A minibinder for a DnaA domain-containing protein

The target is the chromosomal replication initiator protein DnaA domain-containing protein from Candidatus Pelagibacteraceae.

Target sequence: MTEQQIFNFKSSSAYLEDNFIKDISNKEALNFFSNFPKWDNKLINLYGEKKSGKTFLLNIFKKKHNFLYLDNIIEFEKNFENLFCEEKLIIDNILIDEHKMFSLINHFKLHNKHLIISSRTPLTSHDINLKDLSSRLKEFYLLEIKNPSDDLVYSLIIKYFSDNQVIIRKELIENIVKKIDRSYLRINDFLYKLNNLSIIKKKKIDYKLINEVFDSMI

Starting binder sequence: MPSREGKEMAAEGKGMLLSLQVFKDEMLEDYLARNGDTPEVEAAFLKFHDEIVEIAKELIREAEQ

This is the structural model for those sequences.
Amino acid sequence: MTEQQIFNFKSSSAYLEDNFIKDISNKEALNFFSNFPKWDNKLINLYGEKKSGKTFLLNIFKKKHNFLYLDNIIEFEKNFENLFCEEKLIIDNILIDEHKMFSLINHFKLHNKHLIISSRTPLTSHDINLKDLSSRLKEFYLLEIKNPSDDLVYSLIIKYFSDNQVIIRKELIENIVKKIDRSYLRINDFLYKLNNLSIIKKKKIDYKLINEVFDSMI
Amino acid sequence: MPSREGKEMAAEGKGMLLSLQVFKDEMLEDYLARNGDTPEVEAAFLKFHDEIVEIAKELIREAEQ
């Protein structure tokens, strides 16, 4: 009878507000981007794990500020000489020849141009043979993109089921947060499958249904 | 029909779009603390935030095509 009192609007609203404040990792990156072009260092290394939302953020920035965007080695090699004519360049997770990379970085630094290089780990942690390149990579401003925090995942789940007008107990949400991979892709995919399975089976969401969806995602 | 990569981009984008919308007030407060609490600075942030949200929505739509 009092099961729904565990998760009410007031409690949900307060939790959402508090948890979003605590998701600071992407807040810092977004605030940094909001200050463009007022950057003290114009050489940026945006790093984050696969599916962290790094590429999506770079594409937002590309569109907003008209950066030339490269995400494959074939286009990089084809256009290499033309890159020296660009003022704003994004290189998204491409393995590039060290001498070419060194030449490009030196040009962008010398001419005070904007260069964003994305990677899965900090460029300074990479095994670099050319010592001059290694030294130049240390000059980049490091900016991390993290996968969503537990608090953000919790808030996304609440928002999803609220938008679908589905009542779900707090304990079930906490169980999902505990088990789910911390990626925006996985979270959206899980919630879609869970909601659909609940509709197909005409059952309320419970631990059994949640576990069934997790098992189907292996 | 969207590709697997397009579906992944759209899903990542929807999660990040939600974050942008929910954190708006906190981002504004941080922006004002760093840049000055004036109507001009507030308007600049709100314009930036609105533009980023609309670009995110466009990218999600493109990824779903």

All structures and outcomes described here are computed predictions, not laboratory measurements.

The first round makes F48W in the binder's second helix, where the phenylalanine lies against target F33, S34 and K64. Should this change be made, recognition of the target is predicted to improve greatly. The tryptophan rests only on S34, while on the first helix binder E8 and A11 gain contact with target K51 and Y184, respectively. The larger ring may shift how the binder sits, but its own contacts do not explain the gain. This variant becomes the working design.

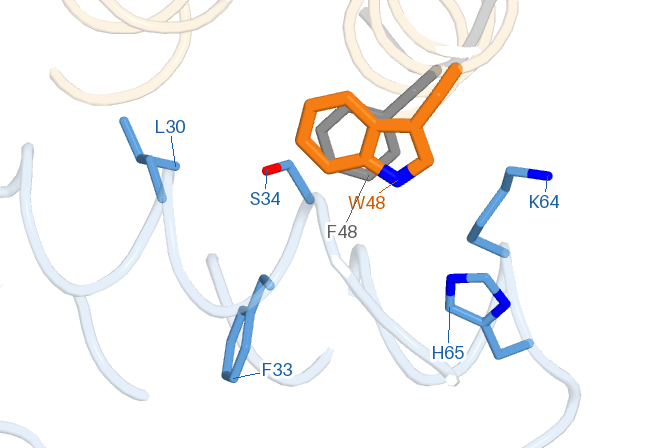
F48W beside target F33, S34 and K64, with the old side chain gray, the new one orange and target residues blue. These views use one predicted model apiece and draw its polar contacts as dashes; the text goes by what most predictions agree on, which may be fewer bonds.

Round two tries S19N/I55Q. On the first helix, S19 only grazes target I24, N26, L30 and L152; on the second, I55 sits against target I60, K63 and K64. The pair is predicted to make the design bind far worse, and is dropped. No reliable bound arrangement emerges. A polar amide may be a poor substitute for isoleucine against I60 and the lysines' hydrocarbon stems, though S19N could also contribute.

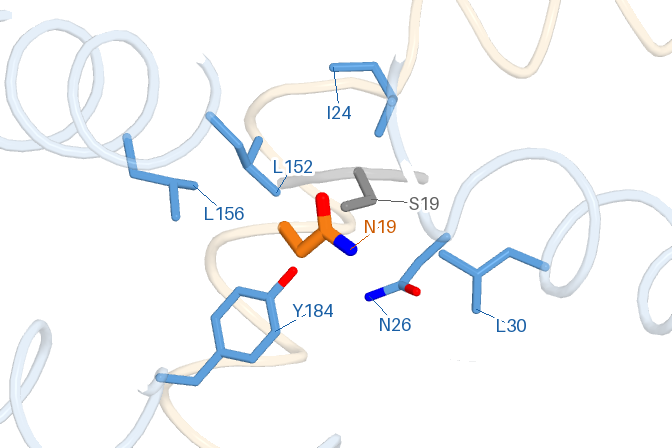
S19N among target I24, N26, L30 and L152.

Round three combines R34Q/W48F. Binder R34, on the first helix, hydrogen-bonds to target S34 and N35, and W48 touches the same serine. The mutant is classed, by prediction, as strongly affinity-reducing and is set aside. Q34 keeps only the bond to N35, F48 resumes its original contacts, and those gained in round one vanish. Undoing that round plausibly accounts for the loss, but the missing hydrogen bond may matter too.

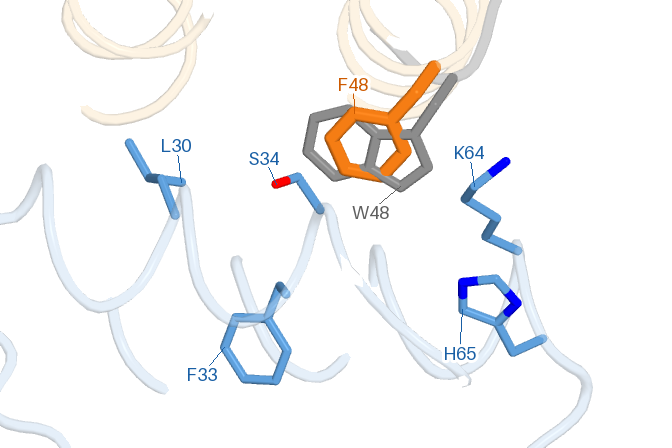
W48F beside target F33, S34 and K64.

Round four makes F23Q/E51R. F23, on the first helix, lies against target I24 and K27, while E51, on the second, forms a salt bridge with target K64. In the presence of these changes, modelled binding appears diminished, so the working design stands. The binder docks differently: Q23 hydrogen-bonds to the backbone of target F7 and F9 and touches K10, and R51 pairs with target E212. A positive charge facing K64 may disfavor the earlier placement, although neither change is tested alone.

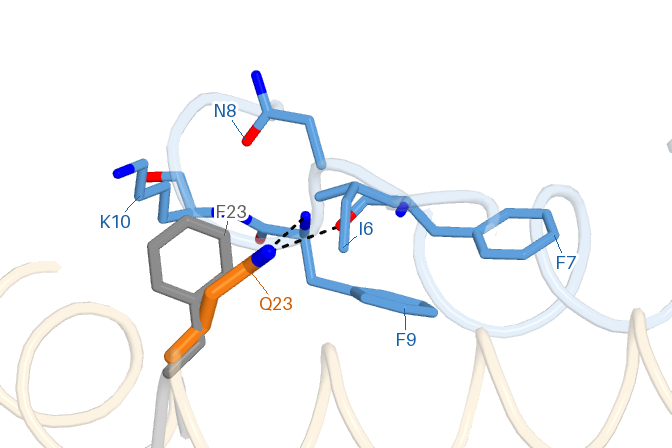
F23Q near target F7, F9 and K10, with the old binder laid onto the new pose.

Round five puts K7V/G13V into the first helix, where K7 brushes target L185 and G13 brushes target F56. This variant's predicted grip is far looser than before, and it is discarded. Without a dependable model of the complex, the cause is uncertain. Valine may crowd F56 where glycine leaves room, and its branched side chain is also poorly suited to helices.

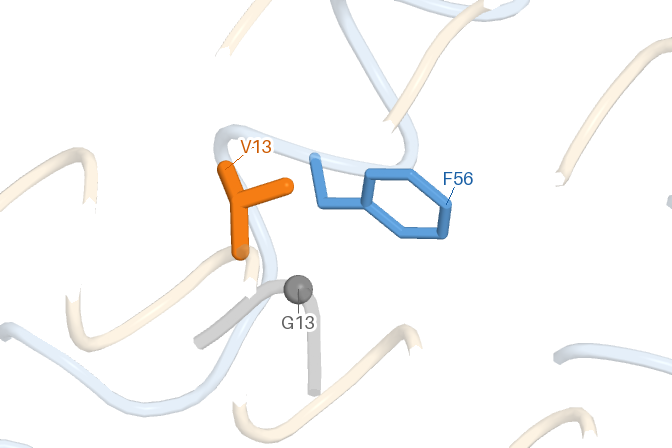
G13V next to target F56.

Round six tests E26S/E58D. E26, on the first helix, forms a salt bridge with target K27, as E58, on the second, does with target K63. Once both changes are in the sequence, affinity is expected to be higher, and they join the working design. S26 hydrogen-bonds to K27, while D58 has no lasting partner. Elsewhere, binder E12, K14 and M16 gain contact with target L185, N188 and Y184, respectively. Better seating of the first helix may outweigh the lost salt bridges.

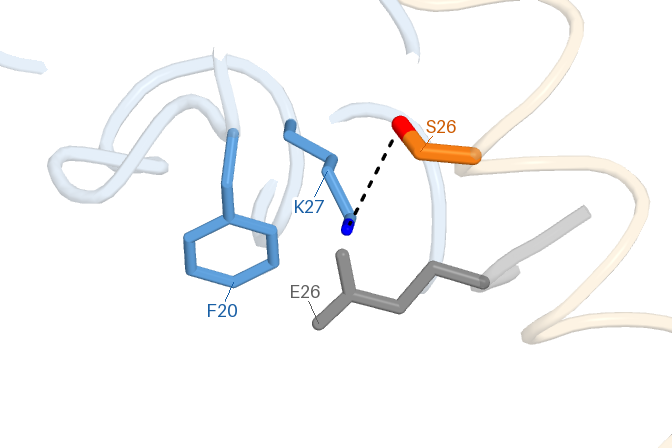
E26S near target F20 and K27.

Round seven makes M16F/E51D. M16, on the first helix, nestles against target G53, F56 and Y184, and E51 pairs with target K64. Should these changes be made, recognition is predicted to continue essentially unaltered, and they are not kept. F16 retains methionine's partners and also reaches target L30, L57, I60 and I145. D51 preserves the salt bridge, but binder E12 no longer rests on G53. The site seems to accept a larger hydrophobic group, though the wider contact brings this pair no net benefit.

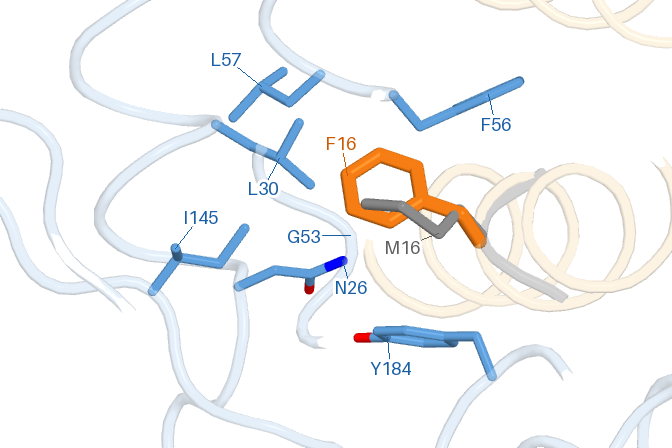
M16F among target L30, G53, F56, L57, I145 and Y184.

Round eight introduces L20I/F23Q in the first helix. L20 touches target L30, and F23 now lies against target N26, K27 and L152. The pair is predicted to make the design bind better, and is carried forward. I20 stays on L30, while Q23 keeps K27 and L152 and hydrogen-bonds to N26, as binder S19 now does too. Satisfying that target amide is a plausible source of the gain, although the isoleucine may share the credit. The result also casts suspicion on E51R in round four.

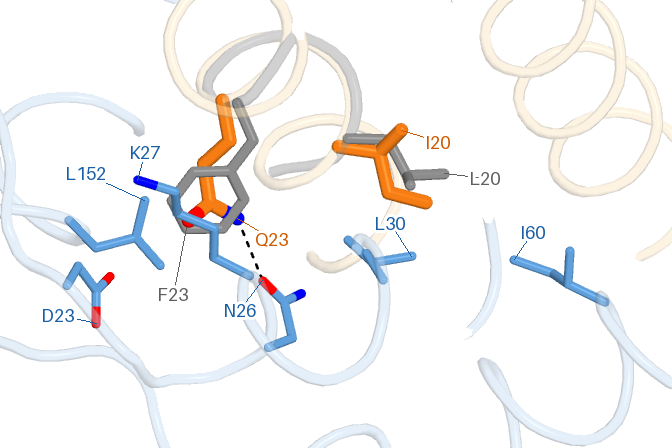
L20I/F23Q near target N26, K27, L30 and L152.

Round nine tries E12R/N35I, both in the first helix. E12 hydrogen-bonds to the backbone of target G53 and rests against G53 and L185, while binder N35 hydrogen-bonds to target N35. The computed classification is strongly affinity-reducing, and the working design is retained. No trustworthy complex is obtained. Each change removes a hydrogen-bonding group of the kind its site was using, so either could be responsible.

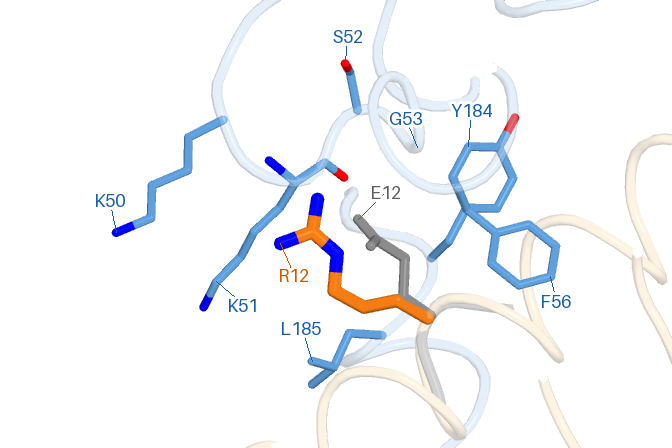
E12R near target K51, G53 and L185, with the variant laid onto the earlier design's pose.

Round ten makes W48F alone, with the tryptophan now touching target F33, S34 and K64. With phenylalanine present, predicted binding appears about the same, and W48 stays. F48 meets the same partners, though binder E12 loses its hydrogen bond to target G53 and binder A56 leaves target I60. Tryptophan's earlier advantage therefore seems to depend on the rest of the sequence.

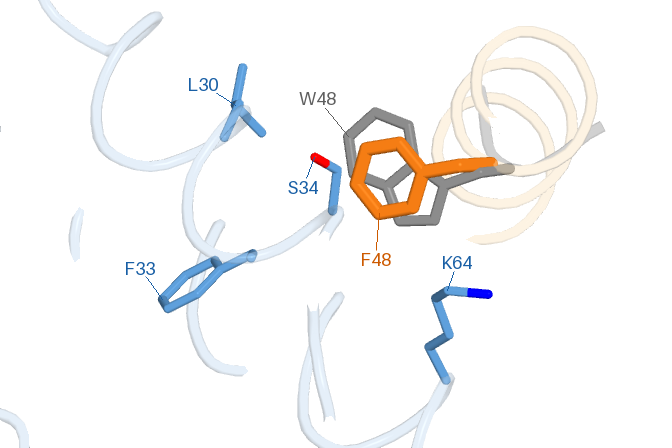
W48F beside target L30, F33, S34 and K64.

Round eleven tests I55Y, replacing the isoleucine that sits against target I60, K63 and K64. The variant's computed hold on the target is much looser, and I55 is kept. No convincing bound structure results. The long, rigid tyrosine probably fits badly here; together with round two, this suggests a preference for a compact aliphatic side chain.

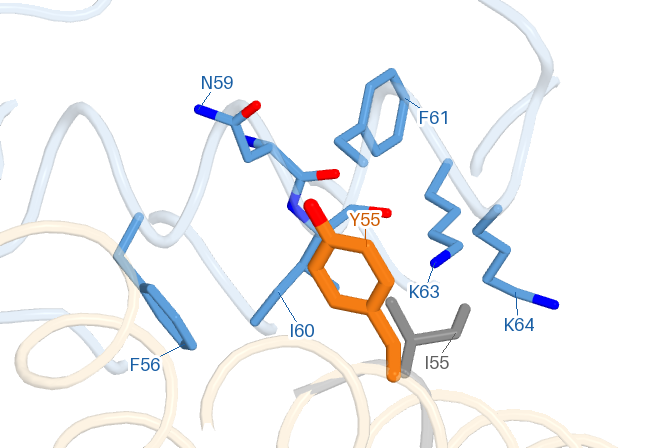
I55Y near target I60, K63 and K64, with the variant laid onto the earlier design's pose.

Round twelve makes S19F/R34E. S19 hydrogen-bonds to target N26 and touches Y184, while R34 now only skims target N31 and N35. Once these changes are in place, expected affinity is roughly unchanged, and neither is adopted. F19 lies against target N26, L30, L152 and Y184, and E34 hydrogen-bonds to target N35, which binder Y31 also reaches. However, both position 19 and Q23 lose their bonds to N26, and Q23 leaves L152. Added packing may simply offset lost polar contacts.

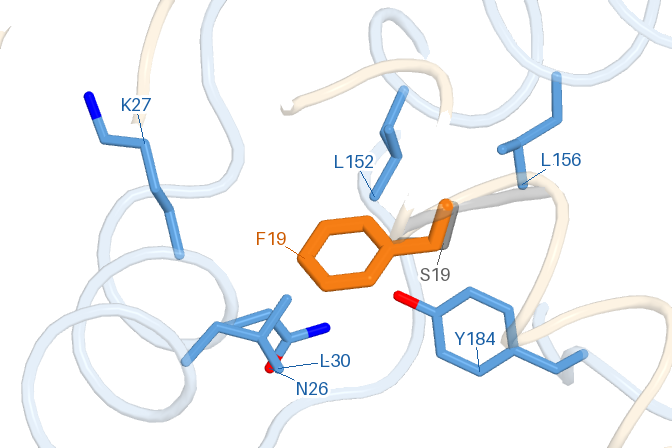
S19F among target N26, L30, L152 and Y184.

Round thirteen places E8W/M16D in the first helix. E8 leans on target L185, and M16 on target G53, F56 and Y184. Should the pair be introduced, recognition is predicted to deteriorate sharply, so it is not taken up. W8 still meets L185, but D16 keeps only F56, and binder K14 parts from target N188. New contacts from binder L18 to target L156 and from Q23 to target S25 do not compensate. Putting a charge where methionine and phenylalanine both fit is the likelier cost, though W8 is not cleared.

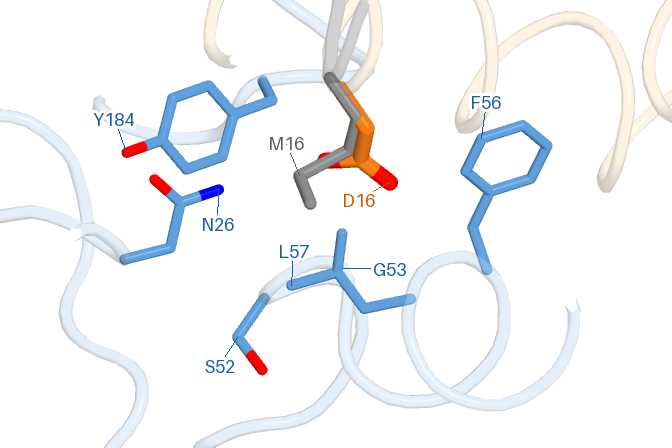
M16D beside target G53, F56 and Y184.

Round fourteen tries A56W/I60V in the second helix. Binder A56 touches target F56 and I60, and the binder's own I60 touches target F56. These changes are predicted to make the design bind much worse, and are left out. W56 adds target L57 and V60 stays on F56, but binder M16 loses F56 and E12 shifts its packing from target G53 to K51. The bulky indole may displace the first helix, although the smaller valine could also play a part.

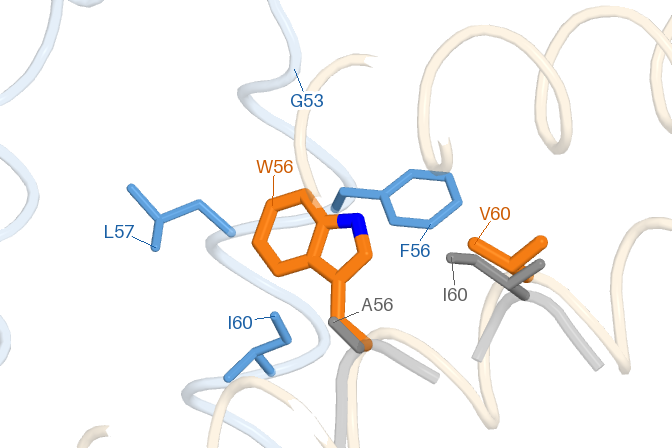
A56W/I60V against target G53, F56, L57 and I60.

Round fifteen makes E12R alone, replacing the glutamate that bonds to the backbone of target G53 and touches L185. The mutant is predicted to be strongly affinity-reducing, and E12 remains. Again no reliable complex emerges, so this change suffices for a loss like that of round nine, leaving the effect of N35I unknown. Glutamate can accept a hydrogen bond from a backbone NH, whereas arginine cannot and may also be repelled by nearby target K51.

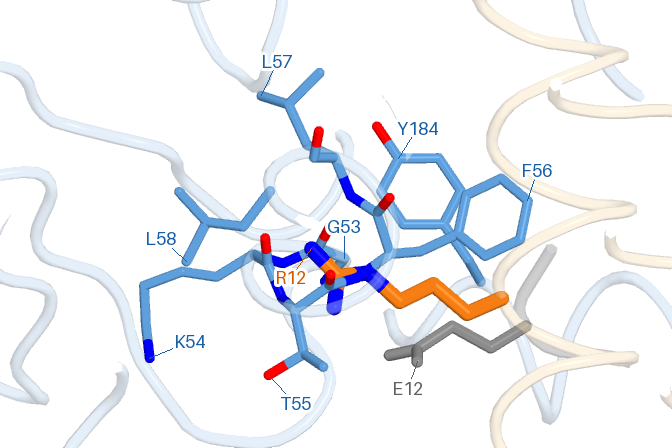
E12R near target G53, K54, T55 and F56, with the variant laid onto the earlier design's pose.

The best design overall is the working design from round eight, carrying L20I/F23Q/E26S/F48W/E58D. It is predicted to bind far better than the start, and its interface is modelled with confidence.

Final binder sequence: MPSREGKEMAAEGKGMLLSIQVQKDSMLEDYLARNGDTPEVEAAFLKWHDEIVEIAKDLIREAEQ

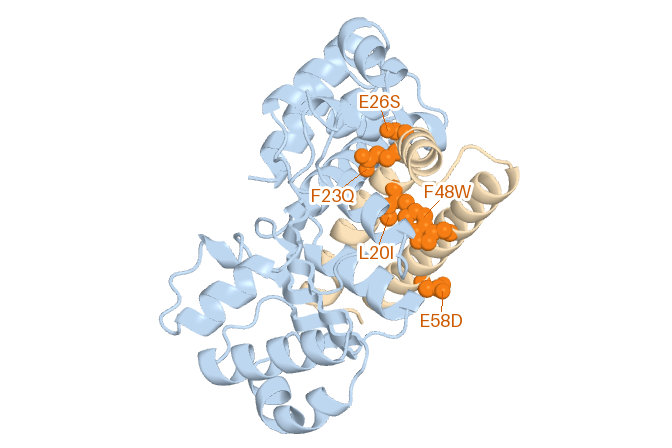
The whole final complex, with the target pale blue, the binder pale orange and side chains that differ from the start as orange spheres.

The predictions favor a binder that covers target L30, F56 and I60 with nonpolar side chains, supplied here by M9, M16, I20, M27, I52, I55, A56, L59 and I60. Binder position 16 accepts methionine or phenylalanine, position 55 does best with isoleucine among the residues tried, and positions 13 and 56 are probably best kept small. Position 48 suits an aromatic ring beside target F33, S34 and K64, with tryptophan matching or exceeding phenylalanine depending on the background.

Around this core, the predictions favor well-matched polar groups: glutamate at 12 for the backbone of target G53, serine at 19 and glutamine at 23 for target N26, serine at 26 and aspartate at 30 for target K27, and acids at 51 and 62 for target K64 and K63. Salt bridges from binder positions 26 and 58 appear dispensable. The clearest things to avoid are arginine at 12 and tyrosine at 55. Paired changes also argue, less directly, against a negative charge at 16, a positive charge at 51, a polar amide at 55 and added bulk at 13 or 56.